Designing a minibinder against a Bacillales core-binding (CB) domain-containing protein

The target sequence, possibly one domain of the protein: MLLKFAFKDFLDDRKFKNTTQKNIRNYQTLLGEFVNYCNDHEIVTVEDITQSRVRDYLIFCQDKGNQAGTINTKLLRIRAFLNYIVECEVIKSNPAQKVKFQKTDIKIVECSDEQIRITRAE

The starting binder, 86 residues long: SELLELVKELQKEGYVVYSYEVFDDDDGSEALAVAYENKNNEQDGVYLEKDKNGKYRLYFEDDVVEEFDSLKELIRAFIERVKKEQ

Predicted starting complex, target first:
């Protein structure tokens, strides 16, 4: 199944399930970047997506300066997309399922909102 | 962001939080994505929103949409769900 078609189909499915426009834009931004990366690396079908290729994408994002929070959010969105493709019976298992989150030093959030905003991703 | 109260409650309940990310829009709406570890040592995620009208929405992975009039109700519902999945 062509990756670009699978991505469009996923977004249409989210719209059918009444996902908010804000959440759709978030999927389109984060997954759209992944889809473009895949096309640039000759990954053109969903069947060509492997655990190592997902990891390589996340390393690419890290090398561009993405923080661990952004990397983990991207992984969650990729997992959601590929879970949908598993549910469609196009692939048997989710290749992103075993890719691990990056650890952070998250302290108990007891700060004021102003301190929390300082730690917000840029 | 007030939405980070969900992260506080997860940590208070003994869950490991790997990361979170806050998203703001020009219209005053906010969203939060959280990566955490459930009690089965499985990696999991939650996404939640506050729209410009103060309505809160909770998403589990990508399939469940629940709406709430308050953040407190959203957090209670989320915590109850993750406890039942033990």
């Amino acid at each position: 199944m062509l990756l670009k078609f699978a991505f469009k189909d996923f977004l249409d499915d989210r719209k059918f399930k009444n996902t908010t426009q804000k959440n759709i834009r978030n999927y389109q931004t984060l997954l759209g970047e992944f889809v473009n990366y895949c096309n640039d690396h000759e990954i053109v079908t969903v069947e060509d997506i492997t655990q190592s290729r997902v990891r390589d994408y996340l390393i690419f994002c890290q090398d561009k300066g993405n923080q661990a929070g952004t990397i983990n959010t991207k992984l969650l969105r990729i997992r959601a997309f590929l879970n949908y493709i598993v549910e469609c019976e196009v692939i048997k298992s989710n290749p992103a399922q075993k890719v691990k989150f990056q650890k952070t030093d998250i302290k108990i959030v007891e700060c004021s909102d102003e301190q929390i905003r300082i730690t917000r991703a840029e | 962001s007030e939405l980070l109260e969900l992260v506080k409650e997860l940590q208070k309940e003994g869950y490991v939080v790997y990361s979170y990310e806050v998203f703001d829009d020009d219209d005053g709406s906010e969203a939060l994505a959280v990566a955490y570890e459930n009690k089965n040592n499985e990696q999991d995620g939650v996404y939640l929103e506050k729209d410009k009208n103060g309505k809160y929405r909770l998403y589990f992975e990508d399939d469940v949409v629940e709406e709430f009039d308050s953040l407190k109700e959203l957090i209670r519902a989320f915590i109850e769900r993750v406890k039942k999945e033990q």

The binder lays a four-stranded sheet across the target. One part of the site is polar and rich in positive charge, including Arg14, Thr20, Lys22, Asn23 and Arg25. Another is helical, with Thr70, Asn72 and Thr73, and beside it a loop presents Phe101 and Ile106. Every structure and binding effect here is inferred by computation, not observed.

All mutations are in the binder. Each variant is built on, and compared with, the best design so far, called the reference.

1. Problem: After p.Asp24His and p.Ala35Lys, how well does the binder bind? Solution: Probably far less well, by prediction. No reliable pose emerges. Asp24 only brushes target Lys22, whereas Ala35 rests against target Phe101. A long, charged lysine may not fit that nonpolar spot, though the two mutations are not tested separately.

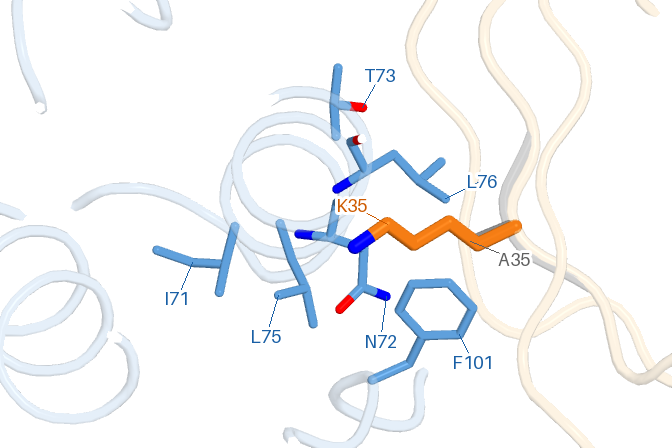
Here p.Ala35Lys is laid onto the reference pose near target Leu76 and Phe101, with the old side chain gray, the new one orange and target residues blue. These views use one predicted model apiece and draw its polar contacts as dashes; the description keeps to bonds found in a majority of the models.

2. Problem: If we try p.Ser19Gln and p.Glu49Arg, what should we anticipate? Solution: A large predicted decline, with no dependable pose. In the reference, Ser19 hydrogen-bonds to target Asn72, and Glu49 to target Thr20. Glutamine may be too long for the first bond, while arginine brings positive charge to an already positive surface.

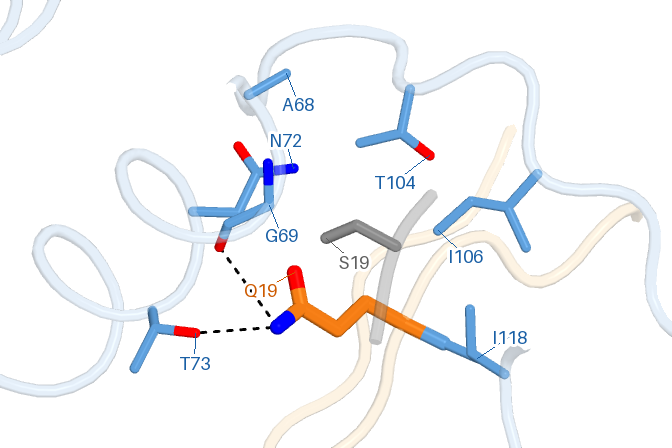
The site of p.Ser19Gln, with target Gly69, Asn72 and Thr73.

3. Problem: Do p.Glu49Trp, p.Tyr59His and p.Asp62Ala make the binder bind better? Solution: No, predicted binding is far worse, and the binder cannot be placed with confidence. Glu49 bonds to the side chain region of target Thr20 and Tyr59 to its backbone, with the tyrosine also lying against target Thr19 and Asn23. Asp62 has no steady partner. Disturbing both contacts with Thr20 is the likelier problem.

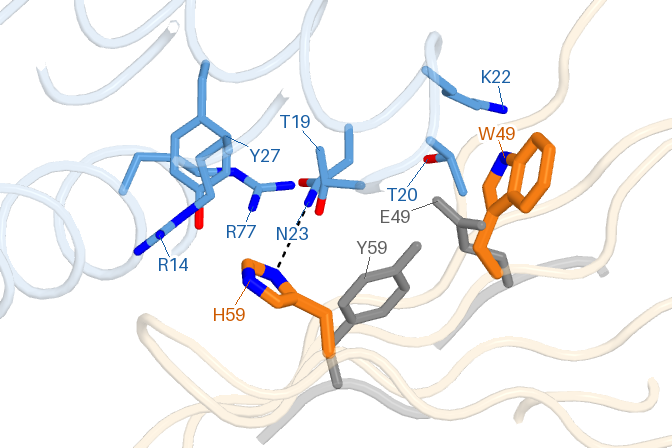
The sites of p.Glu49Trp and p.Tyr59His, with target Thr19, Thr20 and Asn23.

4. Problem: Do p.Lys8Glu, p.Ser19Tyr and p.Asp44Leu hurt binding? Solution: Yes, severely, in a prediction that yields no trustworthy pose. Lys8 only grazes target Glu110, and Asp44 target Leu76 and Phe101. Ser19, the partner of target Asn72, has again been enlarged, which suggests limited room there.

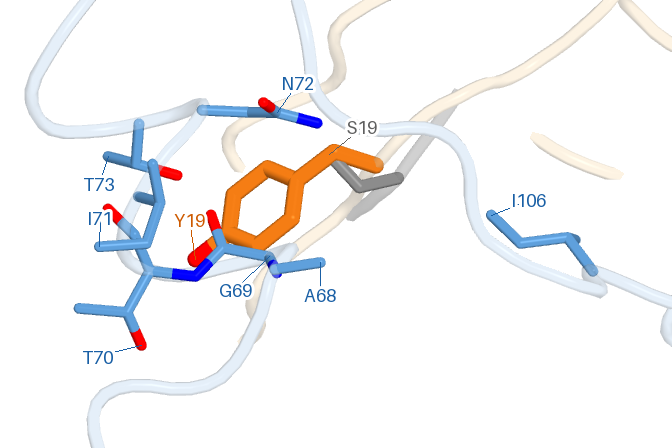
Here p.Ser19Tyr is laid onto the reference pose near target Gly69, Asn72 and Thr73.

5. Problem: In short, what is the expected effect of p.Asp44Leu and p.Glu61Asp? Solution: They are expected to enhance binding, and this variant becomes the reference. Leu44 keeps the light contact with target Leu76 and Phe101, while Asp61 gives up a marginal one with target Asn83. The contacts explain little, though leucine plausibly suits greasy neighbours better than a carboxylate does. Leu44 alone is therefore unlikely to explain variant 4.

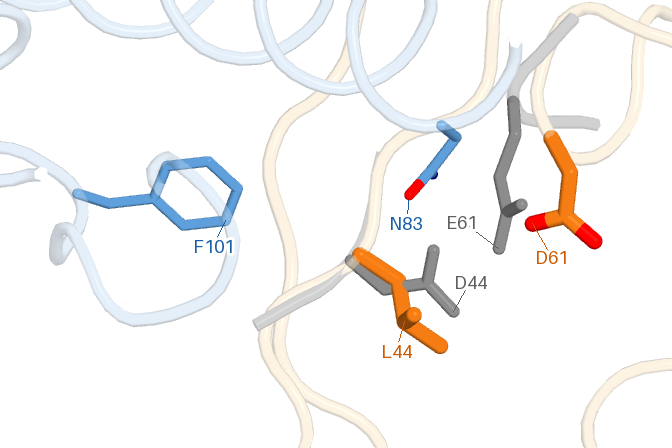
The sites of p.Asp44Leu and p.Glu61Asp, with target Asn83 and Phe101.

6. Problem: How does the binder fare after p.Lys12Arg and p.Arg57Tyr? Solution: It is predicted to bind better, and both mutations are kept. Arg12 just reaches target Glu110, and Tyr57 lies against target Thr20 as the arginine did. Binder Ala33 gains packing with target Thr73, and binder Glu49 with target Lys22. Removing a positive charge near this basic patch may help.

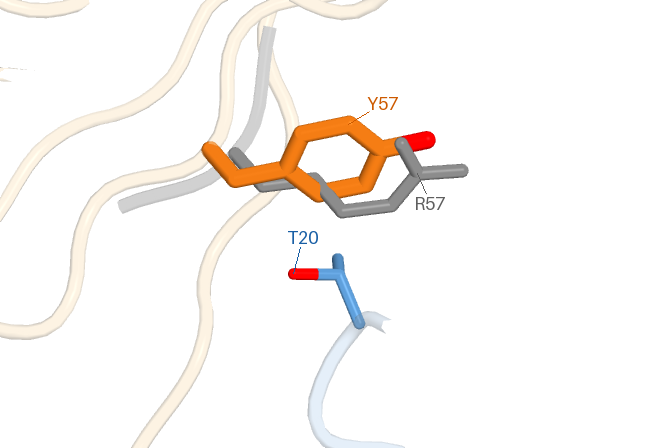
The site of p.Arg57Tyr, with target Thr20.

7. Problem: What would we anticipate from p.Arg12Lys and p.Gly45Lys? Solution: A steep fall in predicted binding, with no credible pose. Arg12 is only lightly engaged with target Glu110, and earlier references accommodate lysine there. Suspicion thus falls on position 45, where glycine sits near target Leu76 and a long side chain may collide.

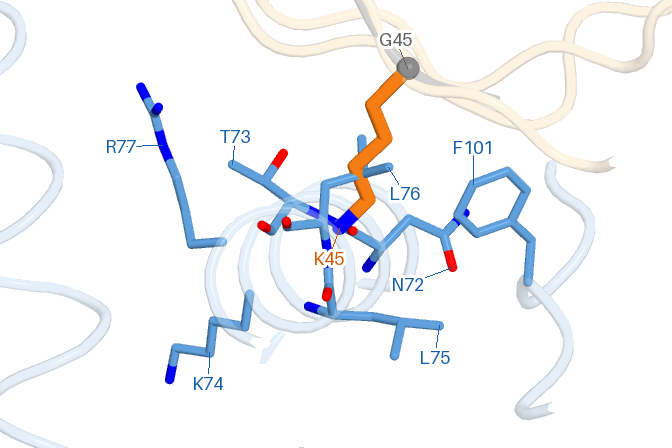
Here p.Gly45Lys is laid onto the reference pose near target Thr73, Leu76 and Arg77.

8. Problem: Do p.Lys8Arg, p.Glu30Val and p.Val65Lys improve binding? Solution: Yes, predicted binding goes up, and all three enter the reference. Arg8 trades the lysine's salt bridge with target Glu110 for a hydrogen bond to that residue's backbone, and adds packing against target Val109. Lys65 bonds to the backbone of target Asn18, while Val30 stays marginal to target Lys22. Binder Phe23 gains a backbone hydrogen bond to Lys22. The new bonds may account for the gain, but no mutation is isolated.

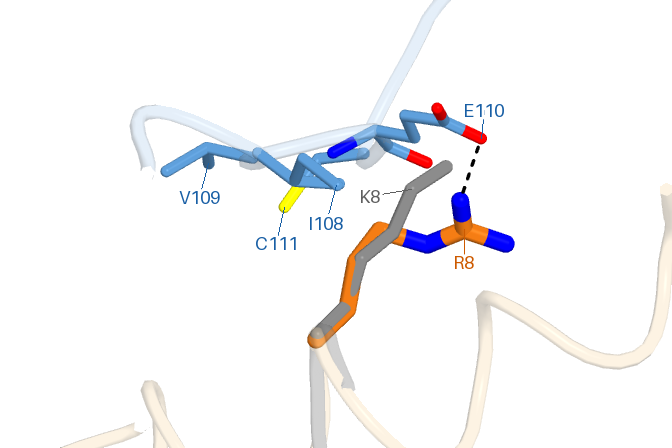
The site of p.Lys8Arg, with target Val109 and Glu110.

9. Problem: Do p.Gln43Leu and p.Asp63Trp harm binding? Solution: Yes, the predicted harm is large. Leu43 keeps its backbone bond to target Arg79 and still touches target Phe101, but loses the hydrogen bond to the Phe101 backbone and the contact with target Lys100. Trp63 rests on target Arg14 and gives up the salt bridge to target Lys17. Binder Asp62 gains a backbone bond to target Tyr27, apparently too little to compensate.

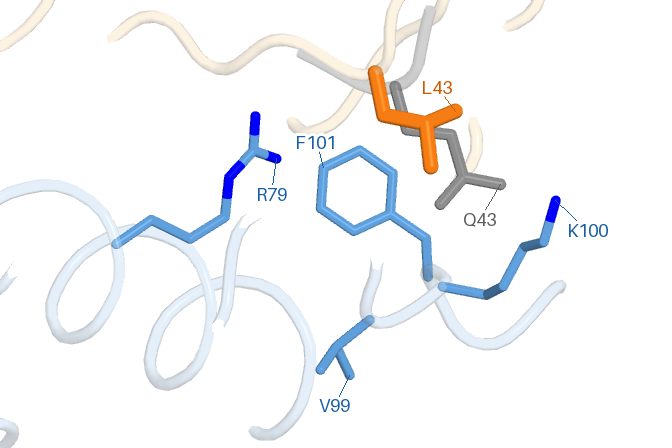
The site of p.Gln43Leu, with target Arg79, Lys100 and Phe101.

10. Problem: Briefly, what should p.Asp25Glu and p.Tyr47Lys do? Solution: They are expected to diminish binding greatly. Glu25 keeps the charge yet loses the salt bridges to target Lys22 and Arg25, so length seems to matter. Lys47 hydrogen-bonds to target Asn23 but no longer packs against it or target Arg77, as the ring did. Binder Phe23 and Ala31 also lose their hold on Lys22, and Phe23 leaves target Thr73.

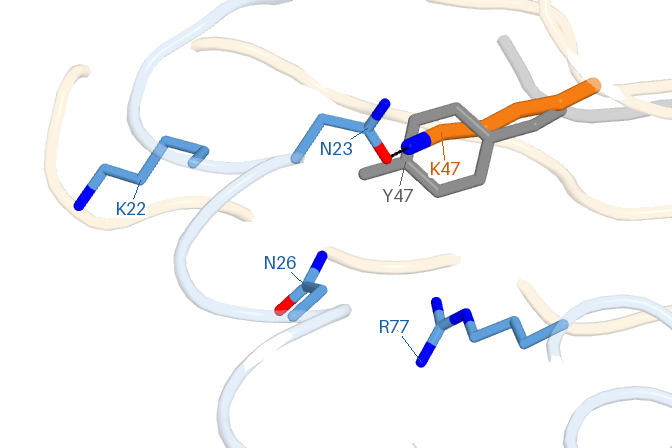
The site of p.Tyr47Lys, with target Asn23 and Arg77.

11. Problem: After p.Arg8His and p.Asp25Asn, how well does the binder bind? Solution: Less well, according to the prediction. His8 keeps target Val109 but loses target Glu110. Neutral Asn25 touches target Lys22 but cannot form the salt bridges to it and Arg25, and binder Phe23 again loses its backbone bond. With variant 10, this suggests that position 25 needs both the charge and the reach of aspartate.

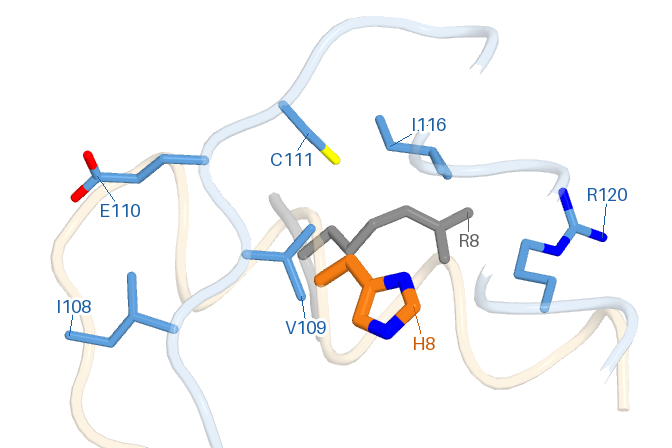
The site of p.Arg8His, with target Val109 and Glu110.

12. Problem: If we try p.Glu21Ser and p.Gln43Phe, what outcome is likely? Solution: A predicted decline. Ser21 still bonds to target Thr73, but exchanges target Thr70 for the backbone of target Gly69. Phe43 preserves packing with target Lys100 and Phe101, yet, like leucine, has no side-chain group to bond to the Phe101 backbone. A new bond from binder Gln11 to the backbone of target Ile106 does not appear to offset these changes.

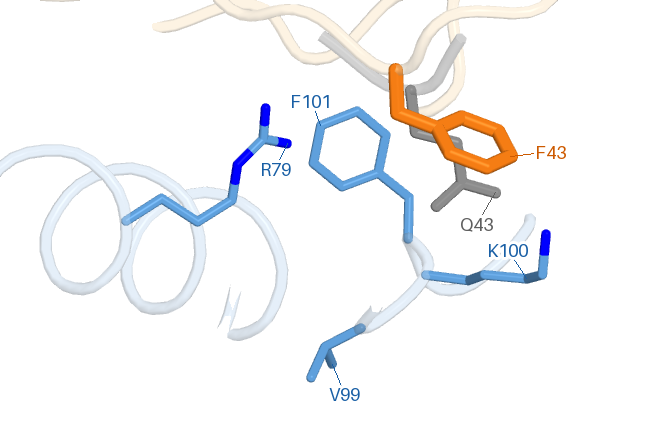
The site of p.Gln43Phe, with target Lys100 and Phe101.

13. Problem: Do p.Leu4Tyr, p.Val30Gln and p.Val34Leu strengthen binding? Solution: No, modelled binding is worse. Tyr4 newly skims target Ile118, while positions 30 and 34 stay marginal to target Lys22 and Leu76. Binder Asp63 gains a salt bridge with target Arg14 and escapes target Glu87, but binder Tyr59 and Asp62 lose packing with target Asn23 and Ala80, respectively. These mixed changes give no clear cause.

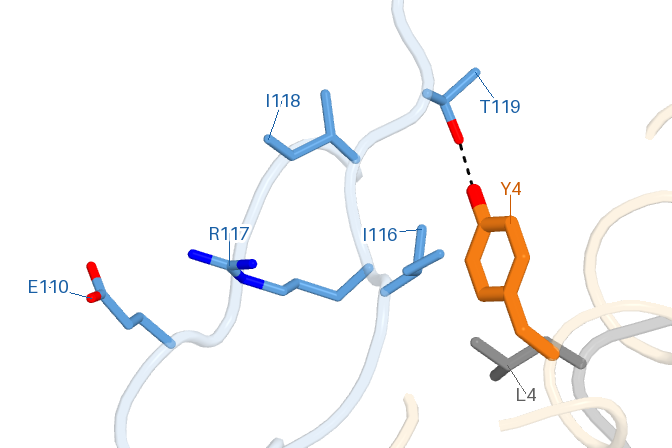
The site of p.Leu4Tyr, with target Ile116 and Ile118.

14. Problem: Do p.Gln11Lys and p.Ser19Gly hurt binding? Solution: Yes, the prediction is that they do. Lys11 firms up a faint contact with target Ile108, but Gly19 lacks the hydroxyl that bonded to target Asn72. The strand seems to shift: binder Tyr18 takes up Asn72 through its backbone and releases target Lys103 and Thr104, while binder Tyr20 leaves target Ile106. Serine may offer both a fitting size and a bond that holds the strand in place.

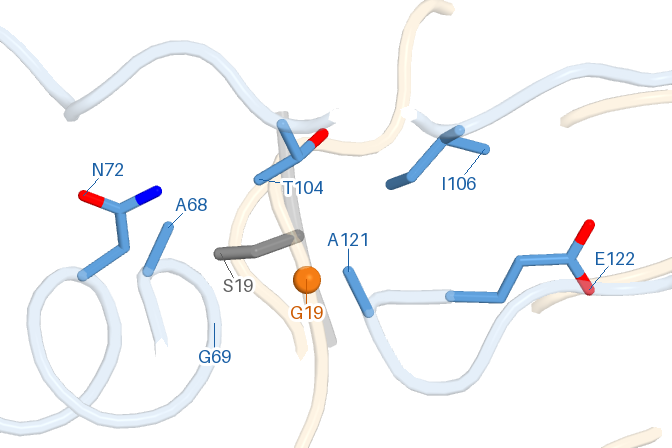
The site of p.Ser19Gly, with target Gly69, Asn72 and Ile106.

15. Problem: What is expected of p.Leu44Tyr and p.Asp63Lys? Solution: Much weaker predicted binding. Tyr44, like leucine, only grazes target Leu76 and Phe101. Lys63 forms a salt bridge with target Glu87 but abandons target Arg14 and Lys17, and binder Tyr59 slips off target Asn23. Pairing with a nearby acid may be a poor bargain when the other neighbours are basic.

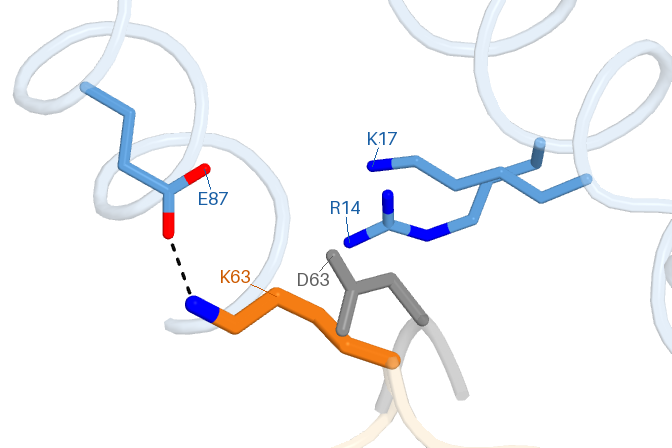
The site of p.Asp63Lys, with target Arg14, Lys17 and Glu87.

16. Problem: How well does the binder do after p.Gln11Phe and p.Glu49Lys? Solution: Far less well in the prediction, which finds no convincing pose. Gln11 only skirts target Ile106, Ile108 and Val109, whereas Glu49 bonds to target Thr20 and lies against target Lys22, which would tend to repel a lysine. Every variant replacing Glu49 has lost its pose, pointing to that position although it never changes alone.

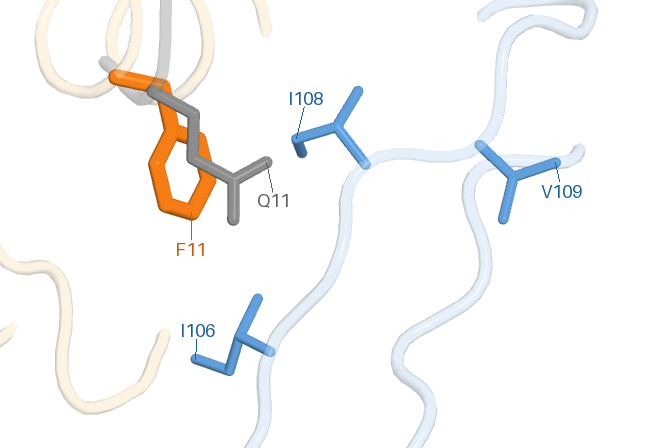
The site of p.Gln11Phe, with target Ile106, Ile108 and Val109.

17. Problem: What should we anticipate from p.Arg8Glu and p.Asp63Val? Solution: Essentially no predicted change, so the reference stays. Glu8 moves from target Val109 and Glu110 to Ile108. Val63 touches target Lys17 without a salt bridge, but also removes the like-charge approach to target Glu87, and binder Asp62 gains a backbone bond to target Tyr27. Gains and losses may cancel. Neither Arg8 nor Asp63 seems indispensable, so lost salt bridges at 63 cannot alone explain variants 9 and 15.

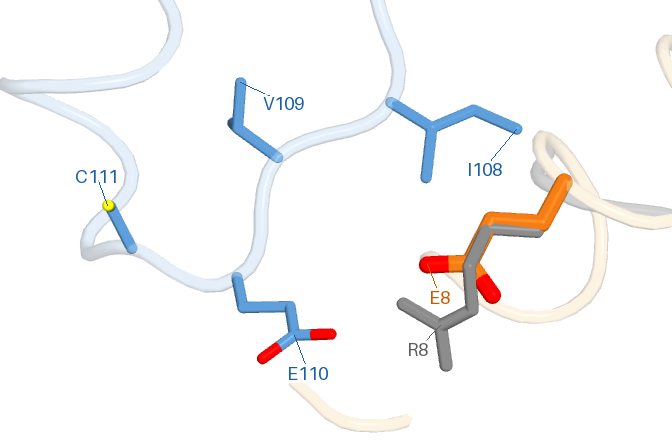
The site of p.Arg8Glu, with target Ile108, Val109 and Glu110.

18. Problem: Do p.Val17Leu and p.Ser29Gln make the binder bind better? Solution: No, it is predicted to bind worse. Both larger side chains turn glancing contacts into packing, Leu17 with target Ile106 and Gln29 with target Lys22. Farther away, binder Asp63 loses its salt bridge to target Lys17. Since variant 17 tolerates that loss, the contacts leave this decline unexplained.

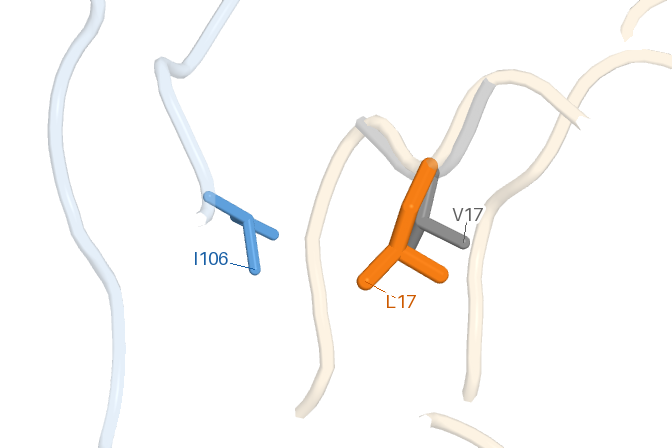
The site of p.Val17Leu, with target Ile106.

The best design overall is variant 8, which has a confidently modelled interface and is predicted to bind far better than the start. It carries p.Lys8Arg, p.Lys12Arg, p.Glu30Val, p.Asp44Leu, p.Arg57Tyr, p.Glu61Asp and p.Val65Lys.

Its sequence: SELLELVRELQREGYVVYSYEVFDDDDGSVALAVAYENKNNEQLGVYLEKDKNGKYYLYFDDDVKEEFDSLKELIRAFIERVKKEQ

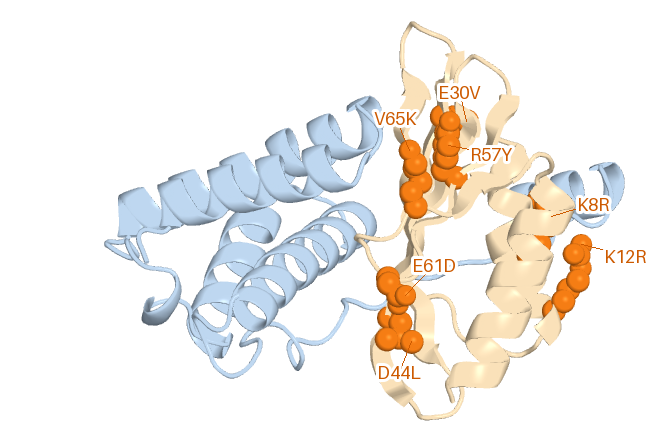
The whole final complex, with the target pale blue, the binder pale orange and side chains that differ from the start as orange spheres.

What does this target want from a binder? Because mutations come in groups, each preference is an inference. Facing target Thr20, Lys22, Asn23 and Arg25, the predictions favor acidic Asp25 and Glu49, flanked by tyrosines at 47, 57 and 59. Against the helical surface, they favor a small hydroxyl at 19 for target Asn72, and Glu21 for target Thr70 and Thr73. Around target Leu76 and Phe101, they favor little bulk at 35 and 45, leucine at 44, and a glutamine at 43 that can bond to the target backbone. Binder Tyr18, Tyr20 and Phe23 supply further packing. At the edges, Arg8 and Lys65 reach target backbone atoms, although positions 8 and 63 allow some change.

The predictions disfavor positive charge at 47, 49 or 63, tryptophan at 49 or 63, large side chains at 19, 35 or 45, and replacing the polar groups at 25 and 43. Extra packing alone does not ensure better predicted binding.